A lone valine sat among the charged and polar side chains on one helix of an archaeal cytidylate kinase, offering a small hydrophobic foothold to a nanobody. All structures and binding effects described here were predicted by computation, and none was measured in a laboratory.

Target sequence: MLVAISGLPGSGTTTAGRLLADALGWEFQSSGELFRSMADARGVSLAEFGALAENDERIDRELDDRAVTLMRGGGGLVMEGRLAGWMAFRNAFGEARVWLESDAATRARRVADRDGGSASEQQATMAVRETSEAARYLDYYNIDIGSREPYTLLIDSGALAPDAIVARIRGAL

Starting nanobody: QLQLVESGGGLVQAGGSMRLSCAASRNISRDFVGWHRQAPGKQRELVAKIYRDSTDYADSVKGRFTISRDNTKNTVYLQMNSLKVEDTAVYYCAAVANPDDDVYWGQGTQVTVSS

Predicted complex (target, then binder):
């Protein structure tokens, strides 16, 4: 059993994902942490691993295979991350594939509250990150990260507290 | 761990040309690099981007601005032609190496286009 939760930076995906996993008694996995663990297993920095993956399709396939293996595991899993919904969709997994929608200003305020700086500066930084990620995910995986095709449930996370988001997801299971 | 320094800004007459440089403290040949600008009272906006050999531009500058890079100098350029008063802004470069990495910004260079 799998729930995938994706969204742009500052959409609350990690918080909602951890709360949902706790409520269901399921495992929680961040896709970012998975990527870092693969770099650690190879004894390289995250930057070095990214460069290896860019130049070697076998490393890209290994990343995809490890993510799919976790999604196929028994016992229930909440997978959180920018690609979680797409990976679940491509492999026909997910009791729910959830996109958390939030406007850029709201996401920037959340990031600024967490990390410092002005909301305006954080909004600019987040736009660069989002644009970069879109280009890389299209290049690496042939994924249009802006497409909503993979998702079974779209939730306005800007309007809802994390507990309400969890209740919405649980109601759709 | 990345420093970016913009240069080349200044005052230019409308219709003129200017080239901005973004010098990096390390090799950025594999980075996503973008030029952004912020006019007074406006949101910062992406103007041009380069990733690997792919380039793209905001509609407002397409055909007038060209982004390019010299990997031997760790430098990304923005060639700006047919400048308009509307192009007046502080121009910033930004770079990011990998997904989930921090975004690094330069300090900006002022471009002022006079009528």
């Amino acid at each position: 059993m799998l729930v995938a939760i994706s969204g742009l930076p500052g959409s609350g995906t990690t918080t909602a994902g951890r709360l949902l996993a706790d409520a269901l008694g399921w495992e929680f996995q961040s896709s970012g942490e998975l990527f870092r663990s693969m770099a650690d297993a190879r004894g390289v920095s995250l930057a070095e691993f990214g460069a290896l993956a860019e130049n070697d399709e076998r490393i890209d396939r290994e990343l995809d295979d490890r993510a799919v293996t976790l999604m196929r595991g028994g016992g229930g899993l909440v997978m959180e991350g920018r690609l979680a919904g797409w990976m679940a969709f491509r492999n026909a997994f997910g009791e729910a594939r959830v996109w958390l929608e939030s406007d850029a200003a709201t996401r920037a305020r959340r990031v600024a509250d967490r990390d410092g700086g002005s909301a305006s500066e954080q909004q600019a930084t987040m736009a660069v990150r989002e644009t970069s990620e879109a280009a890389r995910y299209l290049d690496y995986y042939n994924i249009d990260i802006g497409s909503r095709e993979p998702y079974t449930l779209l939730i306005d996370s800007g309007a809802l507290a994390p507990d309400a988001i969890v209740a919405r997801i649980r109601g759709a299971l | 761990q990345l420093q970016l320094v913009e240069s080349g800004g200044g005052l230019v007459q409308a219709g003129g040309s200017m080239r901005l440089s973004c010098a990096a403290s390390r090799n950025i040949s594999r980075d996503f690099v973008g030029w952004h600008r912020q006019a007074p009272g406006k949101q910062r906006e992406l103007v041009a981007k380069i990733y690997r050999d792919s380039t793209d531009y905001a509609d407002s500058v397409k055909g007038r601005f060209t982004i390019s890079r010299d990997n031997t100098k760790n430098t990304v350029y923005l060639q700006m032609n047919s400048l308009k008063v509307e192009d007046t802004a502080v121009y910033y470069c930004a770079a990011v190496a990998n997904p989930d990495d921090d975004v690094y910004w330069g300090q900006g260079t002022q471009v002022t286009v006079s009528s």

Residues are numbered sequentially along each chain, without an antibody numbering scheme. The valine, target Val128, lay against binder His36, Ala94, Val103 and Trp105. Each round made replacements in the template, the best nanobody up to that point.

## Round 1: position 32

Changing phenylalanine 32 to valine in CDR1 was computed to be unfavorable, and the template stayed. Binder Phe32 had rested on target Thr131, Ser132 and Ala135, whereas the variant could not be placed reliably. A short, branched side chain probably could not cover this helical surface as the ring had.

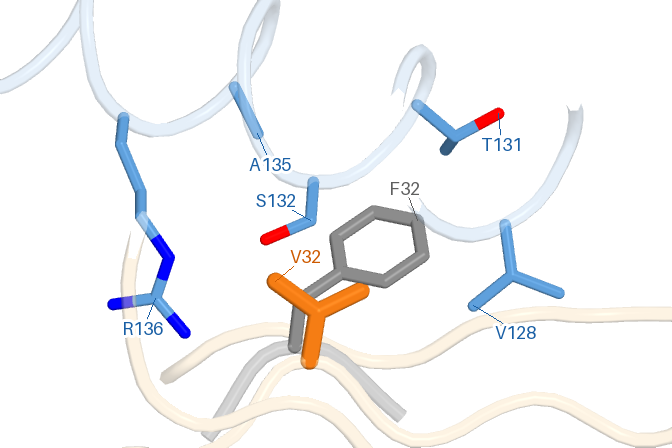
Phenylalanine 32 to valine near target Thr131, Ser132 and Ala135, with the old side chain gray, the new one orange and target residues blue. Dashes in these pictures mark polar contacts in a single prediction; the discussion ignores those that don't recur across predictions.

## Round 2: positions 32 and 98

Phenylalanine 32 to leucine, together with asparagine 98 to aspartate in CDR3, had a strongly negative predicted effect and was dropped. In the template, Phe32 lay on the helix while Asn98 only grazed the target around Gly50 and Arg136. No dependable binding geometry emerged, and the loss of the ring could not be separated from the added negative charge.

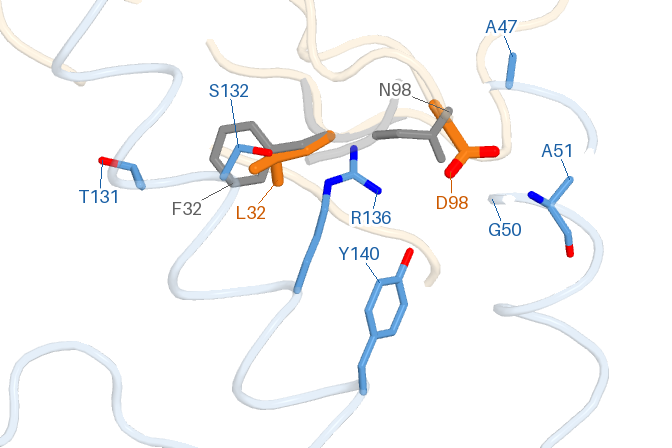
Phenylalanine 32 to leucine and asparagine 98 to aspartate, with target Gly50, Thr131, Ser132 and Arg136.

## Round 3: positions 51 and 102

With tyrosine 51 to glycine in CDR2 and aspartate 102 to glutamate in CDR3, computed binding went down sharply, so neither was kept. Binder Tyr51 had covered target Ala135, Arg136 and Asp139, while binder Asp102 merely brushed target Arg129. The variant's placement was uncertain. Removal of the tyrosine ring seemed the likelier cause, although it was not tested alone.

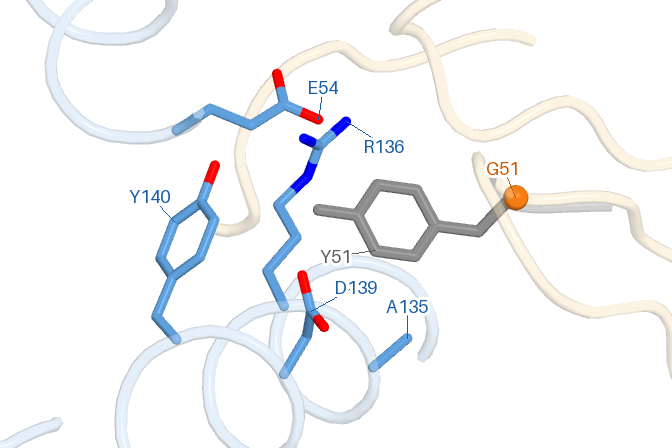
Tyrosine 51 to glycine, with target Ala135, Arg136 and Asp139.

## Round 4: position 102

Aspartate 102 to asparagine was predicted to be harmless but brought no gain, leaving the template unchanged. The faint contact with target Arg129 faded, and elsewhere binder Val96 settled against target Val128 and Ser132. The charge at this peripheral position appeared to matter little.

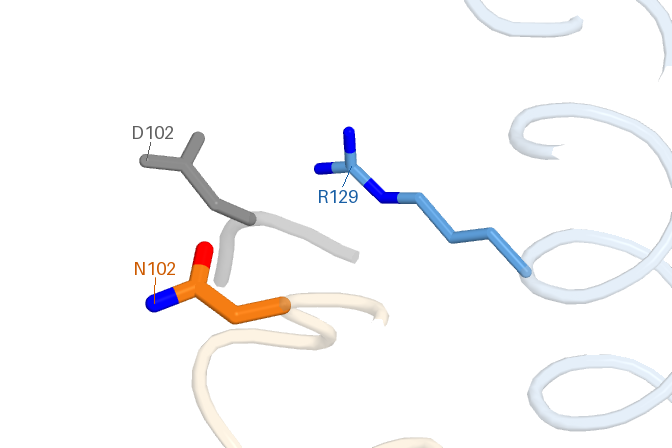
Aspartate 102 to asparagine, with target Arg129.

## Round 5: position 32

On its own, phenylalanine 32 to leucine underperformed badly in silico and was set aside. The ring's packing on target Thr131, Ser132 and Ala135 gave way to a complex with no trustworthy arrangement. Leucine alone could therefore account for a loss like that in round 2, suggesting that hydrophobicity without the proper shape was insufficient.

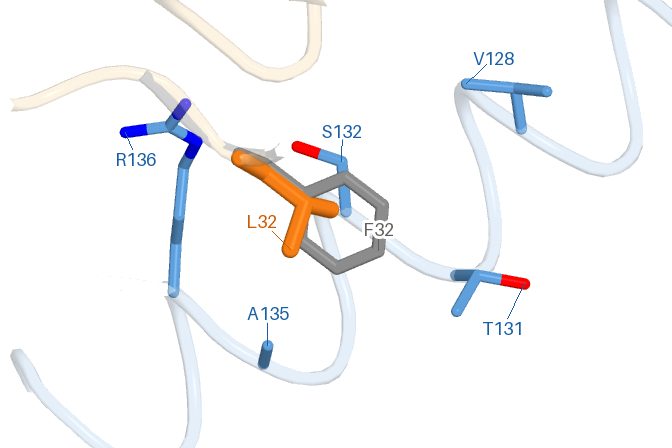
Phenylalanine 32 to leucine, with target Val128, Thr131, Ser132 and Ala135.

## Round 6: positions 97 and 101

Alanine 97 to arginine and aspartate 101 to glycine, both in CDR3, were computed to be favorable and entered the template. Binder Arg97 kept alanine's backbone hydrogen bond to target Arg136, reached target Glu54 and hydrogen-bonded to target Asn55. Binder Asn98 gained a hydrogen bond to the backbone of target Ala53, while position 101 lost its backbone bond to target Arg129. A more positive loop plausibly suited the acidic patch around Glu54, but neither replacement could be credited individually.

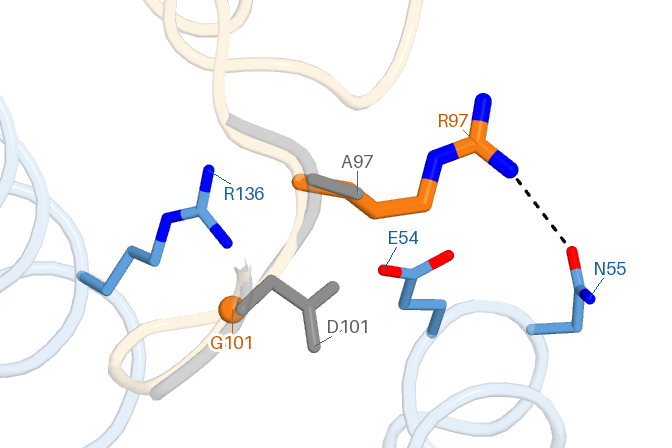
Alanine 97 to arginine and aspartate 101 to glycine, with target Glu54, Asn55 and Arg136.

## Round 7: positions 32 and 97

For phenylalanine 32 to methionine with arginine 97 to asparagine, the predicted effect was negative, and the template held. Binder Met32 still touched target Thr131 and Ser132 but no longer Ala135, and binder Asn97 found no steady partner. The nanobody also shifted on the target. Either the missing ring or the shorter, uncharged residue at 97 could have been responsible.

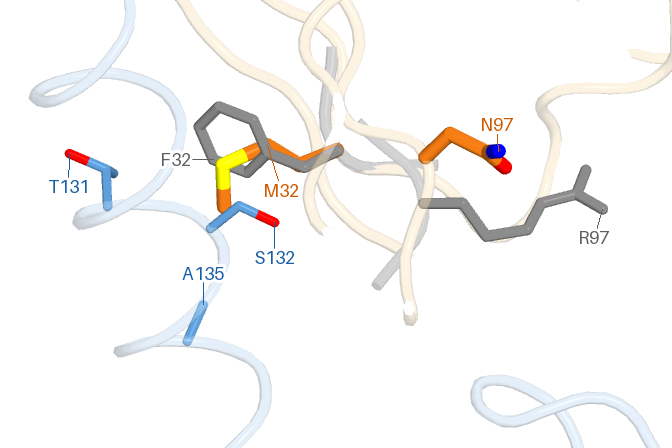
Phenylalanine 32 to methionine and arginine 97 to asparagine, with target Thr131, Ser132 and Ala135.

## Round 8: position 98

Asparagine 98 to histidine left computed binding about level and was not adopted. The asparagine had engaged target Ala53 and Glu54, whereas the histidine hydrogen-bonded to target Asp60 and leaned on target Arg136. Binder Arg26 gained a salt bridge to target Glu54, but binder Arg97 lost its bond to target Asn55. The gains and losses apparently cancelled.

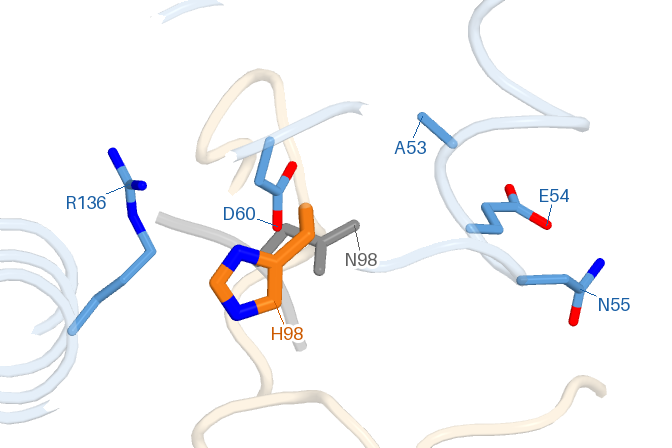
Asparagine 98 to histidine, with target Ala53, Glu54, Asp60 and Arg136.

## Round 9: position 100

Aspartate 100 to threonine in CDR3 outperformed the template in silico and was carried forward. The aspartate had sat close to target Asp60, putting like charges together. The neutral threonine made a backbone hydrogen bond to target Arg129, while binder Arg97 formed a salt bridge with target Glu54 and binder Val96 met target Val128 and Ser132. Since a backbone bond needs no particular side chain, relief of repulsion was the simplest reading.

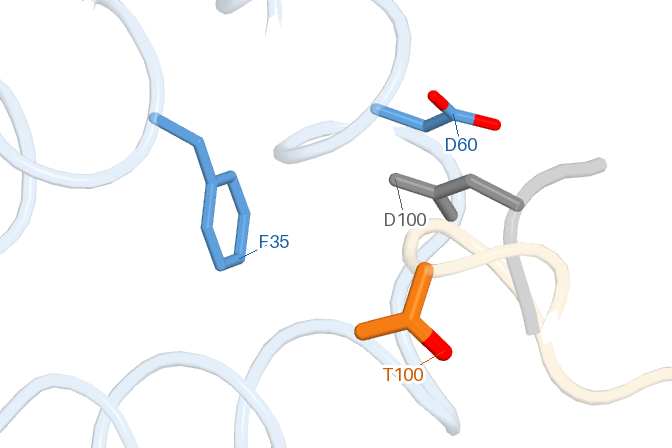
Aspartate 100 to threonine, with target Phe35 and Asp60.

## Round 10: position 99

Proline 99 to alanine in CDR3 was predicted to be harmful and was discarded. Proline had nestled against target Phe35, Ala53 and Asp60, of which alanine reached only Ala53. Binder Asn98 also left target Arg136 for target Asp60 and Tyr140. The proline ring probably supplied both nonpolar contact and a loop shape that positioned its neighbor.

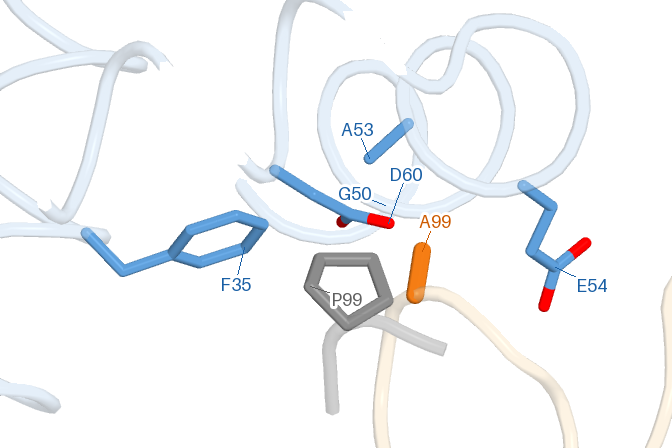
Proline 99 to alanine, with target Phe35, Ala53 and Asp60.

## Round 11: position 97

After the replacement of arginine 97 to lysine, computed binding went up, and the variant became the template. Arginine's salt bridge with target Glu54 became a simple packing contact, and binder Tyr51 gained a hydrogen bond to target Asp139. Lysine preserved a positive charge beside the acidic patch, but its own contacts did not explain the advantage.

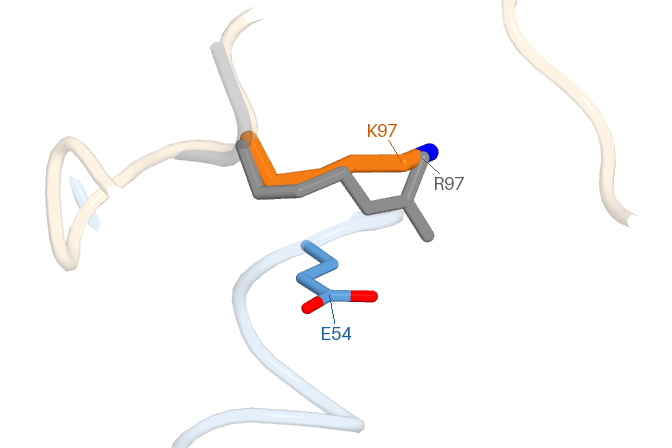
Arginine 97 to lysine, with target Glu54.

## Round 12: positions 32 and 98

Phenylalanine 32 to tyrosine plus asparagine 98 to proline was computed to be highly unfavorable, so the template stood. Binder Tyr32 lay on target Val128, Thr131 and Ser132, as phenylalanine had. Binder Pro98 lost asparagine's hydrogen bond and packing with target Arg136, and binder Tyr51 lost its bond to target Asp139. The contacts pointed toward proline, which lacks a hydrogen-bond donor and restricts the backbone, though a cost from the tyrosine hydroxyl could not be excluded.

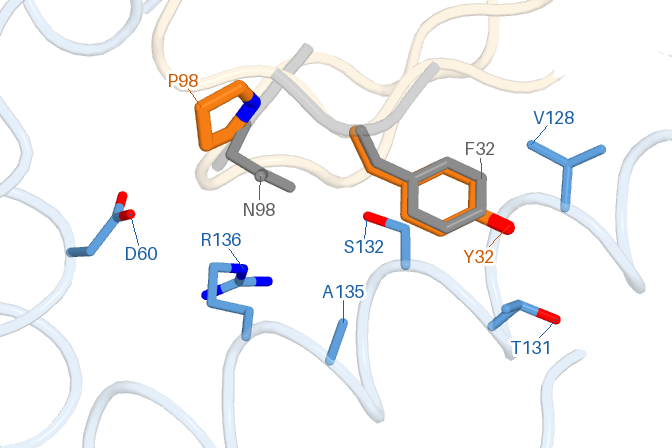
Phenylalanine 32 to tyrosine and asparagine 98 to proline, with target Asp60, Val128, Thr131, Ser132 and Arg136.

## Round 13: position 26

Arginine 26 to lysine in CDR1 had a neutral predicted effect, and the template kept arginine. Both side chains formed a salt bridge with target Glu54, suggesting that either long, positive residue could serve here.

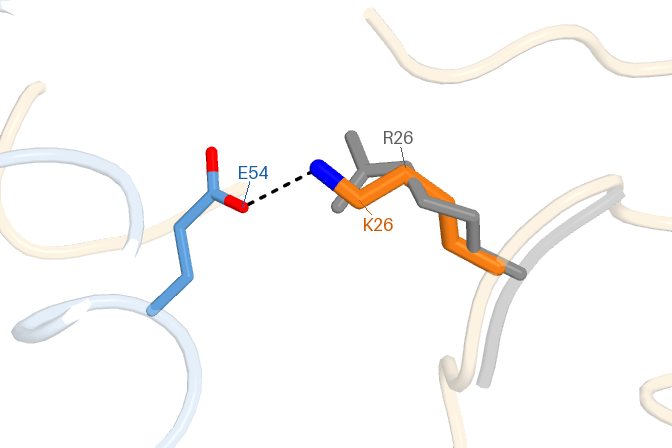
Arginine 26 to lysine, with target Glu54.

## Round 14: position 99

Proline 99 to histidine underperformed in silico and was not retained. Histidine kept the contacts with target Phe35 and Ala53 and added a hydrogen bond to target Asp60. However, binder Arg26 lost its salt bridge, binder Tyr51 lost its hydrogen bond, and binder Ala94 left target Val128. As with alanine, giving up proline's constraint on the loop may have disturbed contacts elsewhere.

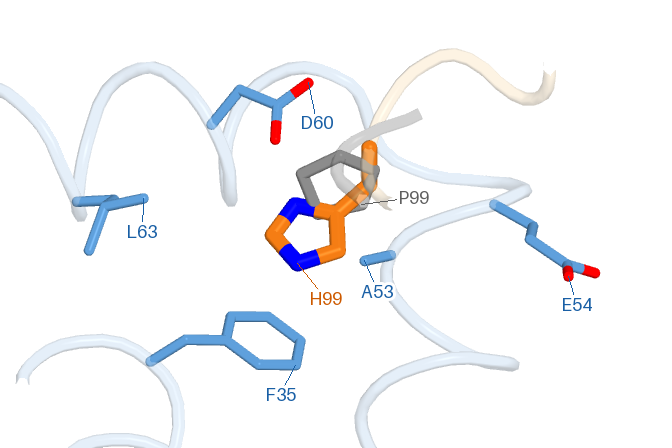
Proline 99 to histidine, with target Phe35, Ala53 and Asp60.

## Round 15: positions 32 and 100

Phenylalanine 32 to valine with threonine 100 to alanine was predicted to be very harmful and was rejected. Binder Val32 touched target Ser132 but lost the ring's contacts with target Val128 and Thr131. Position 100 only skimmed the target before and after. The nanobody moved, breaking the links from binder Arg26 to target Glu54 and from binder Asn98 to target Arg136. Round 1 made valine the main suspect, without clearing alanine.

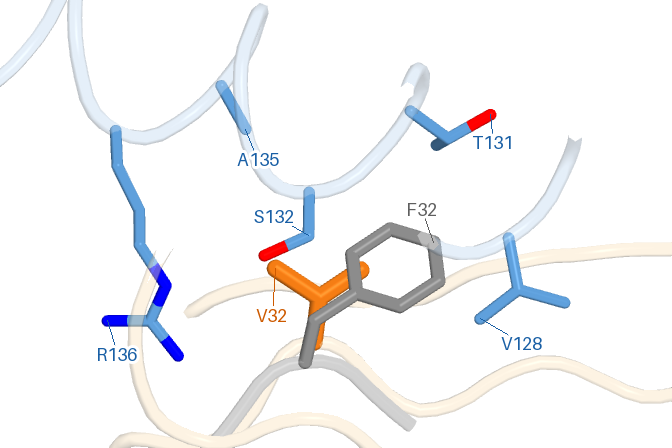
Phenylalanine 32 to valine, with target Val128, Thr131 and Ser132.

## The resulting design

The best design came from round 11 and far outperformed the start in silico. It carried alanine 97 to lysine, aspartate 100 to threonine and aspartate 101 to glycine, and its interface was modelled with confidence.

Final nanobody: QLQLVESGGGLVQAGGSMRLSCAASRNISRDFVGWHRQAPGKQRELVAKIYRDSTDYADSVKGRFTISRDNTKNTVYLQMNSLKVEDTAVYYCAAVKNPTGDVYWGQGTQVTVSS

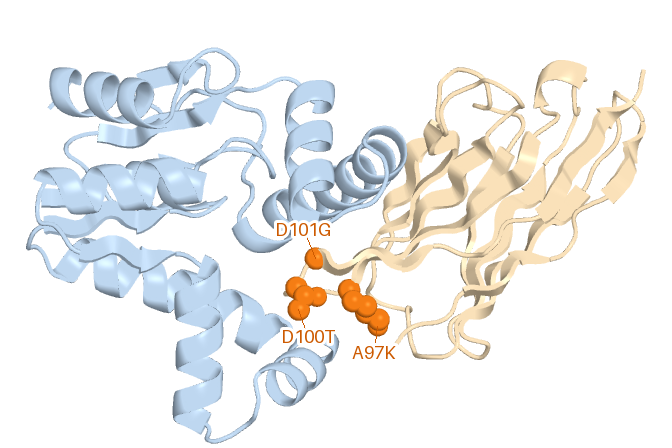
The whole final complex, with the target pale blue, the binder pale orange and the side chains that differ from the start as orange spheres.

The predictions favored a binder that covered the target helix with nonpolar and aromatic side chains. Binder Phe32 lay across target Val128, Thr131 and Ser132, and binder Tyr51 across target Ala135, Arg136 and Asp139. Binder His36, Ala94, Val96, Val103 and Trp105 surrounded the target valine, although those positions were never varied.

Toward the target's acidic residues, the models favored positive or neutral partners: lysine at binder position 97, arginine or lysine at 26, and uncharged threonine at 100. Binder Arg52, also unvaried, formed salt bridges with target Glu57 and Asp139. Binder position 98 accepted asparagine or histidine, both able to hydrogen-bond, and position 99 preferred proline against target Phe35 and Ala53. The predictions argued against an aliphatic residue at 32, against giving up proline at 99, and against an acid at 100 beside target Asp60. Glycine at 51 and proline at 98 also looked best avoided, though each was seen only alongside another replacement.